# Minibinder recognition of phage tail assembly chaperone G

The target was phage tail assembly chaperone G from Bacillaceae, and its sequence here may represent a single domain.

Target sequence: MTQKRITIKLWSDAEQKEKTYVAPRTSAKTLLDALRLNKKAEDTVEDLEKSIKVLEEQIKFMVDIFGKQFTYDEFFEGLQSFEISGEISRVLAEVVGYKKIDEEDPDFLQPTETGATSEQ

Starting sequence of the 94-residue minibinder: SEELRRRLRAALRALREVLRRLRNGEGSPEELLREFLALKAEFRRLEQEANAREAAAIFLALNIIDQIIYGGFNASPETLARYERVVSKRIREV

Structure prediction before any mutation:
Amino acid sequence: MTQKRITIKLWSDAEQKEKTYVAPRTSAKTLLDALRLNKKAEDTVEDLEKSIKVLEEQIKFMVDIFGKQFTYDEFFEGLQSFEISGEISRVLAEVVGYKKIDEEDPDFLQPTETGATSEQ
Amino acid sequence: SEELRRRLRAALRALREVLRRLRNGEGSPEELLREFLALKAEFRRLEQEANAREAAAIFLALNIIDQIIYGGFNASPETLARYERVVSKRIREV
């Protein structure tokens, strides 16, 4: 039984394609750093400017988790703006060993035509 | 627009209610996760049309949701109460 490695998919403008990256083995230091960063994000939720600074720290941490296979700018530009927070949160949860959450799993999504998820 | 503000306030009130239920131990973890993910999806849709003030409220709401669900639902009652106050403030400002 092989547990999946942590991965991320980023669009590359230079190559005009989506690239998949696999994180190297994570260390205990990486786990502790992820926990500390999660706590910092929790502590700054009331302050927009501090939350933005935490976001920048989180992106730098993503680069480190993936062994610098991509740069800060490549991460930031490789995701749509609404994907960035979710991908960071998913990767951090996987680093610390929390149960995997697939936000696109039908069991967790409301239909887009009912309730708070209505569309035009 | 006025319609966008109305939908945003409704989503923020719904978020506050889910936070209250979590703080009080009401509802199953699976049920609460489903509600948080539905709200997250709605906030992301609202963000596409939001002005700067509305976007700030949405950013903070999404951060609260992400901290809870990716933090394993381990937020303390004190933290949850603080989140409720933050959301209440944003409802008034929107």
């Amino acid at each position: 039984m092989t547990q999946k490695r942590i991965t991320i998919k980023l669009w590359s403008d230079a190559e005009q394609k989506e690239k998949t990256y696999v994180a190297p083995r994570t260390s205990a230091k990486t786990l502790l750093d992820a926990l500390r960063l999660n706590k910092k994000a929790e502590d700054t939720v009331e302050d927009l400017e501090k939350s933005i600074k935490v976001l920048e720290e989180q992106i730098k941490f993503m680069v480190d988790i993936f062994g610098k296979q991509f740069t800060y700018d490549e991460f930031f530009e490789g995701l749509q703006s609404f994907e960035i927070s979710g991908e960071i949160s998913r990767v951090l949860a996987e680093v610390v060993g929390y149960k995997k959450i697939d936000e696109e799993d039908p069991d967790f999504l409301q239909p887009t035509e009912t309730g708070a998820t209505s569309e035009q | 627009s006025e319609e966008l503000r109305r939908r945003l306030r409704a989503a923020l009130r719904a978020l506050r209610e889910v936070l209250r239920r979590l703080r009080n131990g009401e509802g199953s973890p699976e049920e609460l996760l489903r509600e948080f993910l539905a709200l997250k999806a709605e906030f992301r849709r609202l963000e596409q049309e939001a002005n700067a003030r509305e976007a700030a409220a949405i950013f903070l709401a999404l951060n609260i949701i992400d901290q809870i669900i990716y933090g394993g639902f381990n937020a303390s009652p004190e933290t949850l109460a603080r989140y409720e106050r933050v959301v209440s403030k944003r409802i008034r400002e929107v």

The site spanned three parts of the target: a mostly helical stretch from K39 to L55, a helical face from S81 to A93, and loop residues from Y98 to P111. The binder met them with its second, third and fourth helices.

All structures were computed, and every statement about binding came from a prediction of interface quality, not from measurement. Each variant was built on the working design, the best one up to that point, and compared with it. Changes always refer to binder residues.

## Helices 2 and 4 beside the target's helices

R44K/V86A raised computed binding sharply. On helix 2, lysine lay against target F82 as arginine had. On helix 4, valine had touched target E46, whereas alanine reached both V45 and E46, perhaps because a smaller side chain let the helix settle closer. Binder T79 also gained a hydrogen bond to target E42, and binder A56 met target L48. Neither change could be credited alone, and both entered the working design.

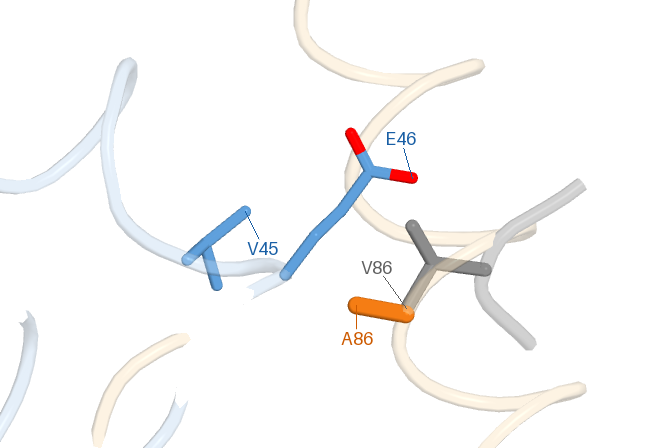
V86A beside target V45 and E46, with the old side chain in gray, the new one in orange and target residues in blue. Throughout, dashed lines are the polar contacts of just the one model drawn; the text follows the consensus of the predictions, so the two can differ.

K44E was predicted to impair binding. Glutamate still rested on target F82, but binder K40 lost its salt bridge to target E103, and binder L33 left target F108. An added negative charge may have disturbed the seating of helix 2 along the acidic target loop. Lysine stayed.

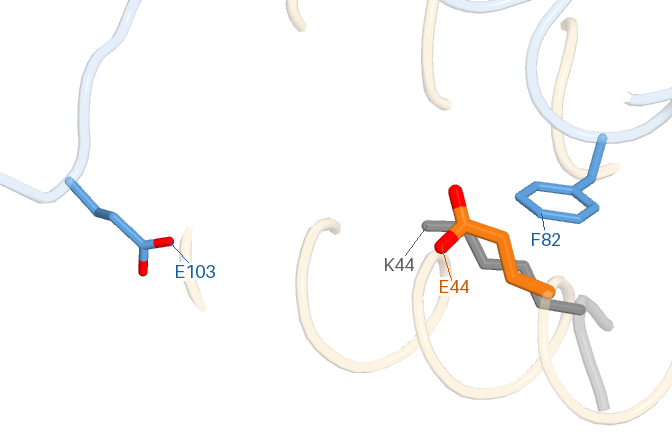
K44E with target F82 and E103.

With E47L/R82H, predicted affinity decreased steeply. Binder E47 had made a hydrogen bond to target S81 and touched target F82, while binder R82 had formed a salt bridge with target D43 and lain along V45 and E46. The variant could not be placed reliably, so its contacts were unknown. A leucine side chain cannot hydrogen-bond, and histidine is shorter than arginine and mostly neutral, so either change could have contributed.

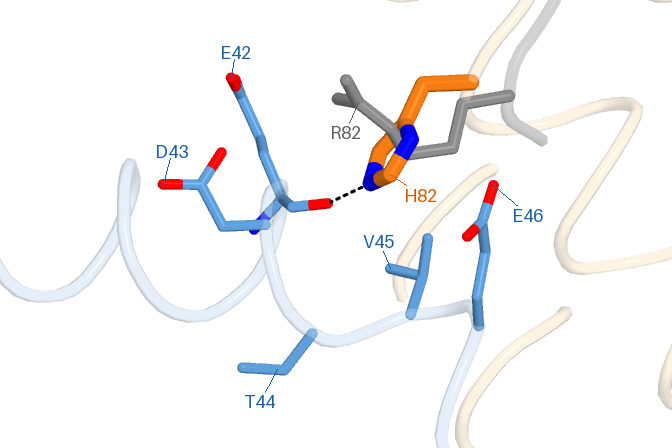
R82H near target D43, V45 and E46.

## Helix 3 and its surroundings

D66N was predicted to improve binding and was carried forward. On helix 3, aspartate had hydrogen-bonded to target S85 and the backbone of G86, but it sat near the like charge of target E103. Asparagine kept the S85 bond and the fit against both residues, giving up the backbone bond along with the charge. Relief from repulsion probably outweighed the lost hydrogen bond.

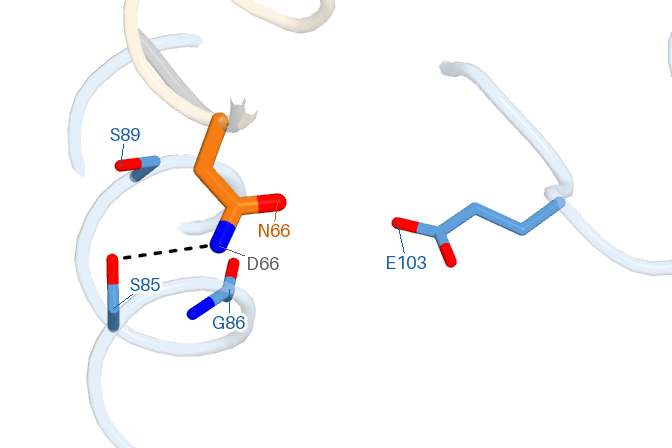
D66N among target S85, G86, S89 and E103.

Computed binding went down with Q67S. Glutamine had only grazed target A41, E42 and S89, and serine retained just a faint touch on E42. Elsewhere, binder A56, N66 and R82 lost close contact with target L48, S85 and V45, respectively, although R82 gained a salt bridge to target E46. Even a loosely engaged long side chain may have helped to seat the helix.

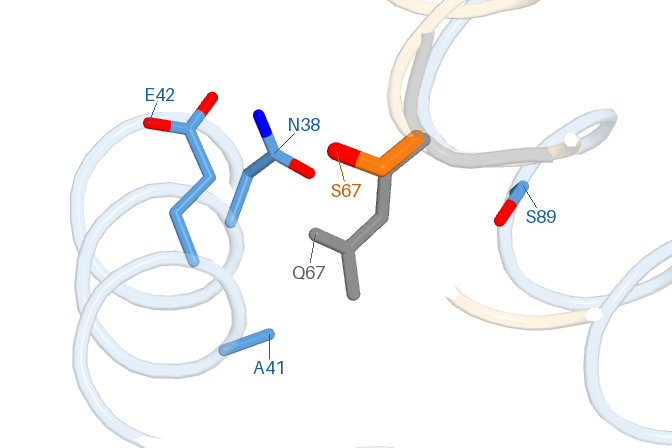
Q67S facing target A41, E42 and S89.

A56K/F73A caused a large decrease in predicted affinity. Lysine touched target L48 as alanine had, and binder loop position 73 had no consistent target partner before or after. Among other rearrangements, binder F59 lost target L55. A long, charged residue may have fitted poorly beside the target's leucines, or removing the phenylalanine may have unsettled the binder's own loop.

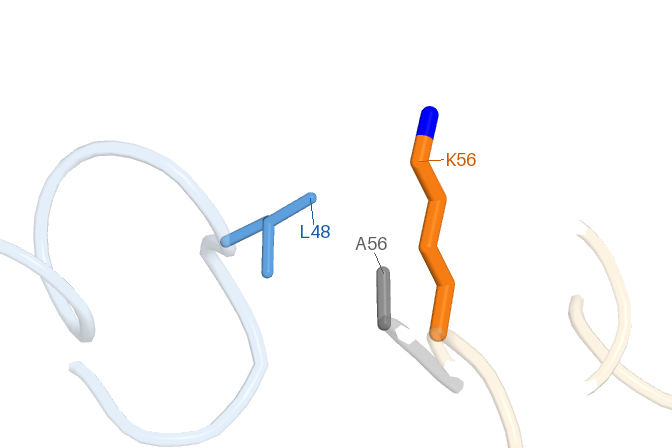
A56K next to target L48.

## Polar side chains on the flanking helices

E47N left computed binding essentially unchanged, and glutamate was retained. Both residues made a hydrogen bond from helix 2 to target S81. A neutral amide thus seemed to serve as well as a carboxylate, suggesting that the charge mattered little here.

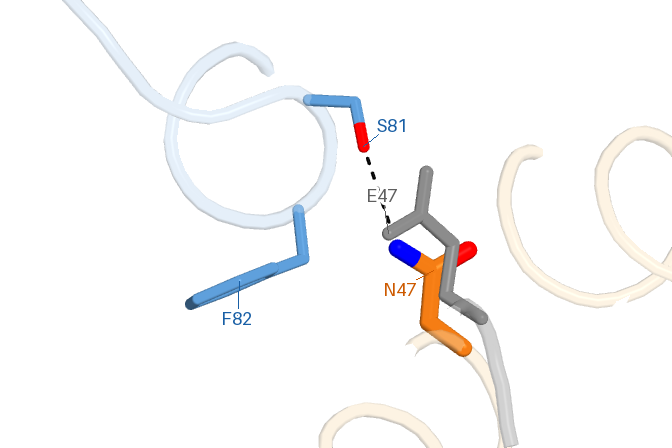
E47N alongside target S81 and F82.

Predicted affinity decreased with R90V. This helix 4 arginine had brushed target E46, whereas valine found no lasting partner. Binder F59 also lost target L48, while binder L37 gained target F108. The arginine may have offered a longer-range attraction to the acidic surface, and valine is also less favorable in a helix.

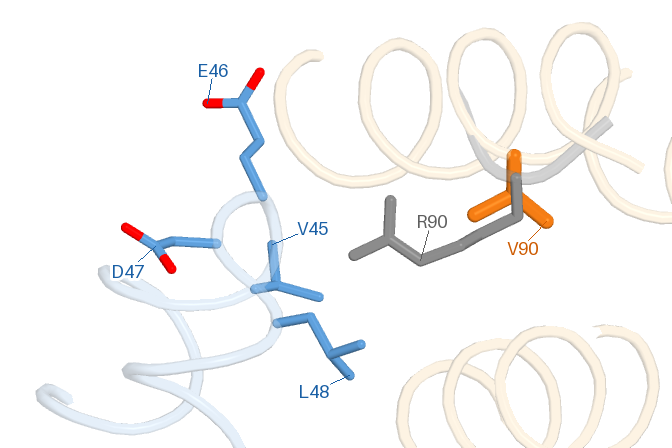
Binder change R90V near target V45, E46, D47 and L48.

## The nonpolar patch and its acidic border

F59V was predicted to impair binding severely. The phenylalanine on helix 3 had spanned target L48, S51 and L55, and the valine variant yielded no dependable model of the complex. A short, branched side chain probably could not cover this largely nonpolar patch. Because the change was made alone, it singled out F59 as an important position.

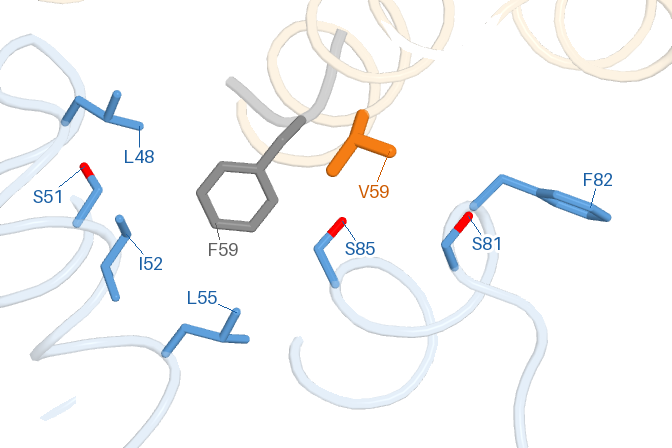
F59V opposite target L48, S51, I52 and L55.

T79K sent computed binding far down. Threonine on helix 4 had touched target E42 and hydrogen-bonded to it, and lysine kept the contact while forming a salt bridge. However, binder R82 no longer lay snugly on target V45 and E46, despite gaining a salt bridge to the latter, and binder N66 fitted less closely against target S85. The longer side chain apparently cost more in fit than the charge pairs returned.

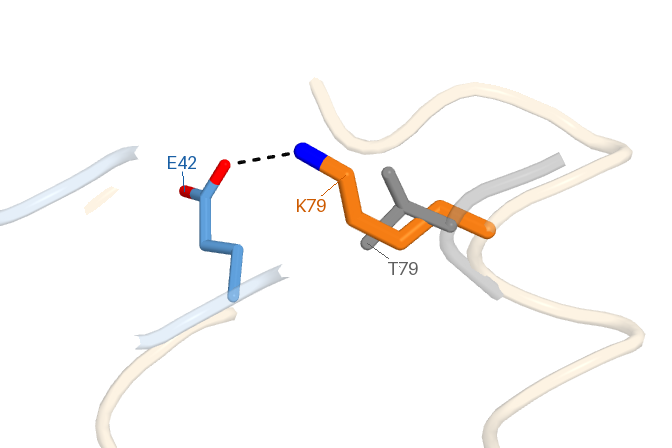
T79K beside target E42.

Binding was predicted to weaken with E30M/Y83H. On helix 2, glutamate had only skimmed target L109, and methionine made no stable contact. On helix 4, tyrosine had covered target E42 and V45, but histidine reached V45 alone. The smaller, more polar ring was a plausible cause, though its effect was not separated from that of E30M.

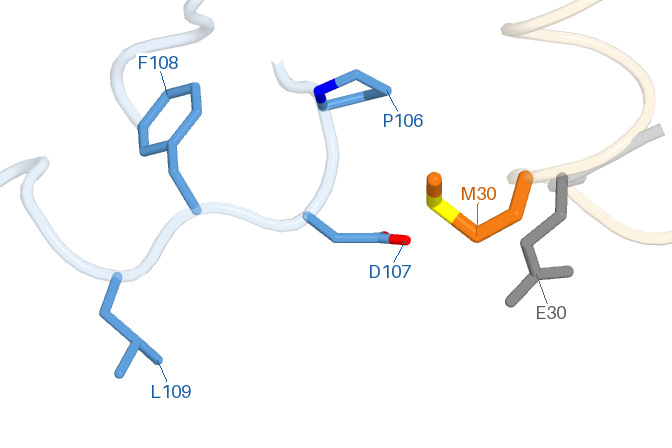
E30M near target P106, D107, F108 and L109.

Q67M/Y83F increased predicted affinity. Methionine settled against target A41 and E42, which glutamine had merely grazed. Phenylalanine preserved the tyrosine's contacts with target E42 and V45, so these did not require the hydroxyl. A less polar surface may have suited this stretch, even though binder F59 lost touch with target L48. Both changes joined the working design, their individual shares unknown.

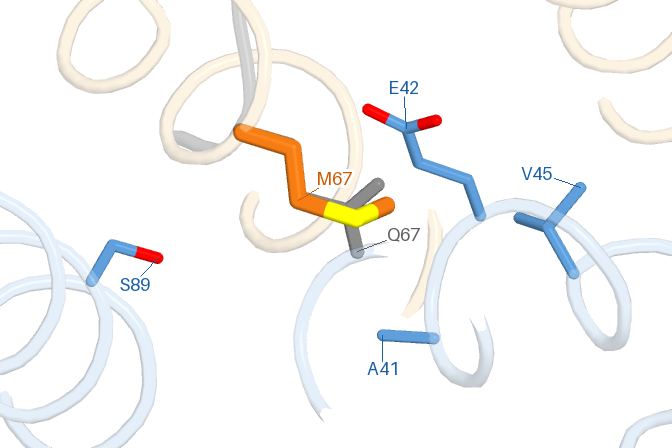
Q67M with target A41, E42, V45 and S89.

## The target loop and the adjoining helical face

P29Y/L33W made no appreciable difference to predicted affinity. On helix 2, tyrosine reached target L109 where proline had lacked a regular partner. Tryptophan exchanged the leucine's contact with L109 for target E103, D105, P106 and F108. The broader contact did not explain the flat result, although a flexible loop may offer little reward for being covered. The pair was not adopted.

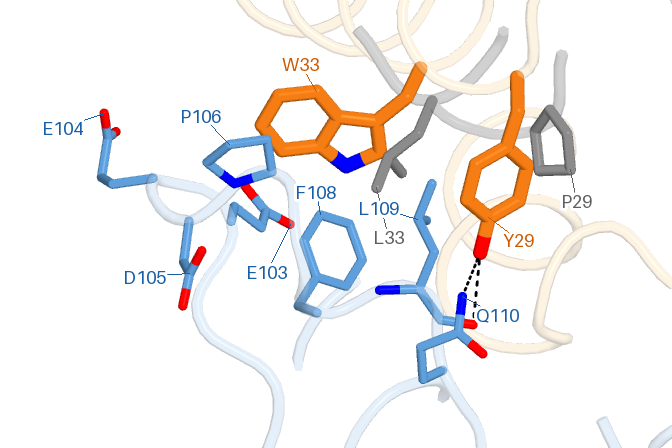
P29Y and L33W along target E103, D105, P106, F108 and L109.

Computed binding fell with N66D/M67Q, which restored two starting residues. Aspartate regained its hydrogen bond to the backbone of target G86, but again put a negative charge near target E103. Glutamine touched target A41 without methionine's E42 contact, and binder N63 lost a hydrogen bond to target S85. This agreed with the earlier preference for N66, but did not establish a separate benefit from M67.

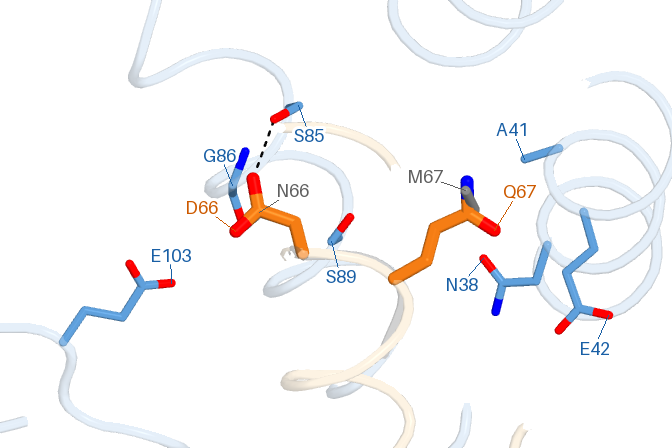
N66D and M67Q with target A41, E42, S85, G86 and E103.

Y70E greatly decreased predicted affinity. The tyrosine on helix 3 had linked two parts of the target, resting on helical S89 and R90 and on loop residues I101 and E103, with a hydrogen bond to E103. No trustworthy arrangement emerged for the variant. Glutamate lacks the broad ring and would presumably have been repelled by target E103, despite the nearby target arginine.

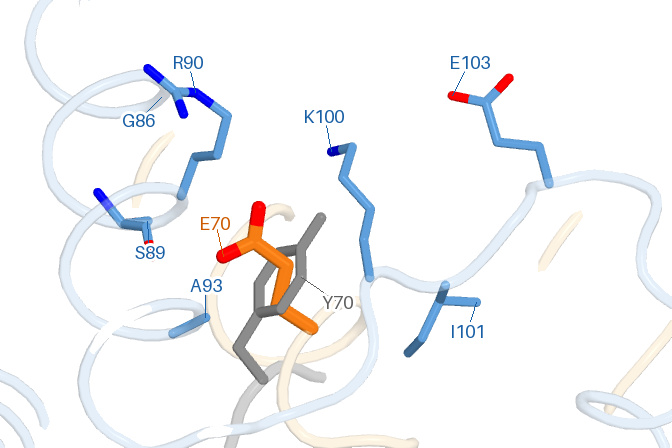
Y70E amid target S89, R90, I101 and E103.

K44E/G71M was predicted to impair binding. Position 44 stayed on target F82, while methionine on helix 3 engaged target E42 and Y98, where glycine had scarcely reached Y98. The binder shifted, bringing its L33 and F73 onto target I101 and removing its L37 contact and K40 salt bridge with target E103. K44E alone had also broken that bridge, so the effect of G71M remained uncertain.

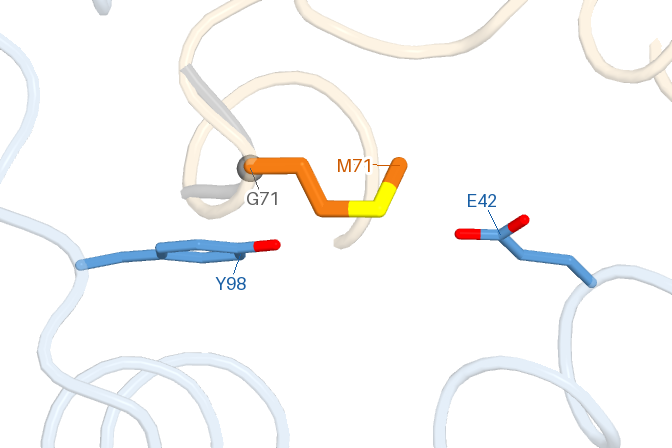
G71M near target E42 and Y98, with the old binder superimposed on the new pose.

## Helices 3 and 4 across the site

With L60I, computed binding went up, and the change entered the working design. Leucine on helix 3 had touched target V45, whereas isoleucine met target L48. Its binder neighbor F59 gained contacts with target L48, S51 and I52. As the two side chains are equal in size, the different branching probably helped the adjacent ring to lie more fully on the nonpolar patch.

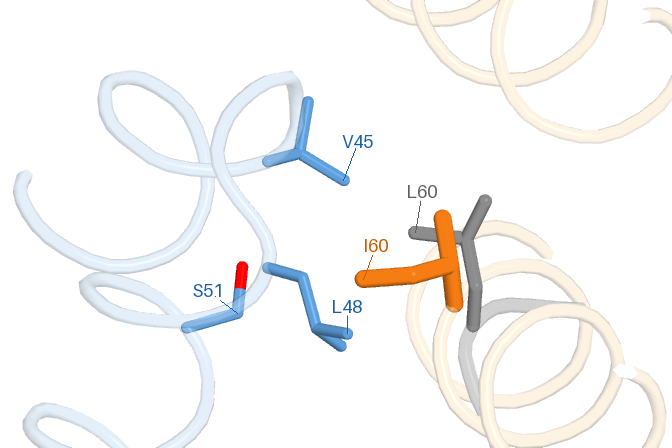
L60I beside target V45, L48 and S51.

Predicted affinity dropped sharply with R34Q/R82Y. Binder R34 on helix 2 had touched target P111. Binder R82 had stretched across target D43, V45 and E46 and formed a salt bridge with D43, albeit near the like charge of target K39. The variant's placement was too uncertain to assign contacts. As with E47L/R82H, loss of that bridge was a reasonable explanation, but neither variant isolated it.

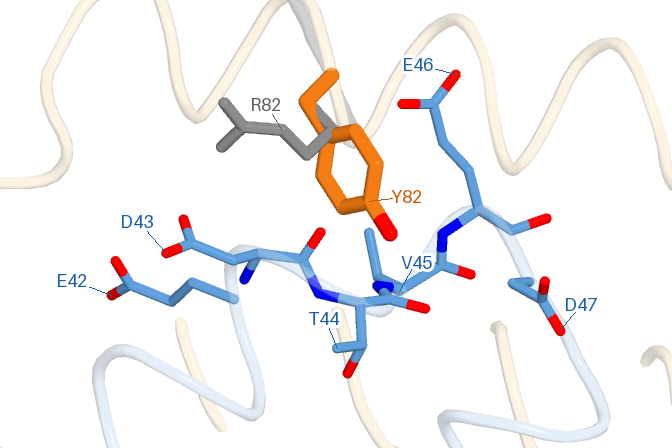
R82Y with target D43, V45 and E46, the variant superimposed on the earlier design's pose.

Y70D/T79N brought a large fall in computed binding. Tyrosine had occupied the surface formed by target S89, R90, I101 and E103, threonine had rested on target E42, and the variant gave no reliable bound structure. The result resembled that of Y70E, so exchanging the ring for an acid may have been enough, although T79N could have contributed.

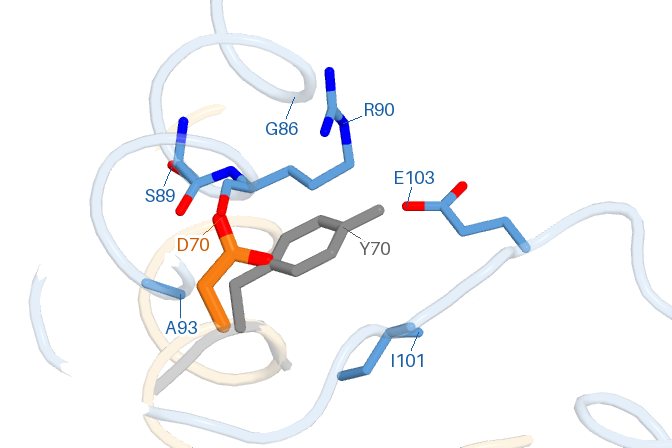
Y70D with target S89, R90, I101 and E103, the variant overlaid on the earlier design's pose.

## The whole interface

The best design overall was the L60I variant, which carried R44K/L60I/D66N/Q67M/Y83F/V86A relative to the start. Its predicted binding was far better than that of the starting design, and its interface was modelled with confidence.

Final sequence: SEELRRRLRAALRALREVLRRLRNGEGSPEELLREFLALKAEFKRLEQEANAREAAAIFIALNIINMIIYGGFNASPETLARFERAVSKRIREV

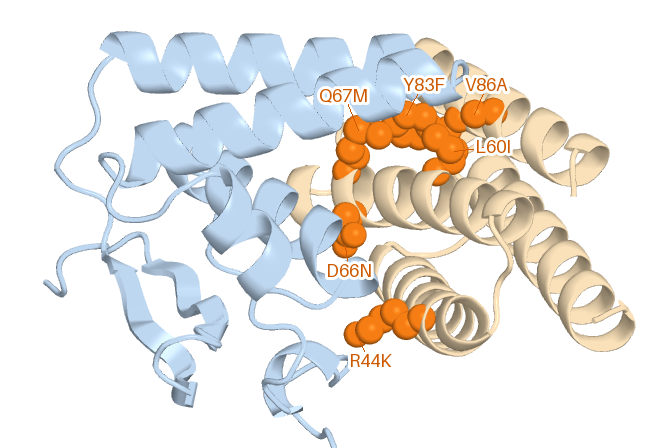
The final complex, with the target in pale blue, the binder in pale orange and side chains that differ from the start as orange spheres.

The predictions favored a binder anchored by two aromatic residues on helix 3: F59 on the target patch from L48 to L55, supported by binder I60, and Y70 between the target's helical face and loop. They preferred a neutral hydrogen-bonding residue at binder position 66, facing target S85, and accepted either glutamate or asparagine at 47, facing target S81. Lysine was preferred to glutamate at binder position 44, and compact threonine to lysine at 79. Less certainly, because the evidence came from paired changes, they favored nonpolar M67 and F83, small A56 and A86, and R82 reaching toward target D43.

The predictions argued against acids at binder positions 44, 66 and 70, against replacing either aromatic anchor with a smaller residue, and against shortening the binder side chains at 67 and 90. Extra salt bridges or bulk against the target loop did not in themselves raise computed binding. What the models favored was a close nonpolar fit, with negative charge kept away from target E103.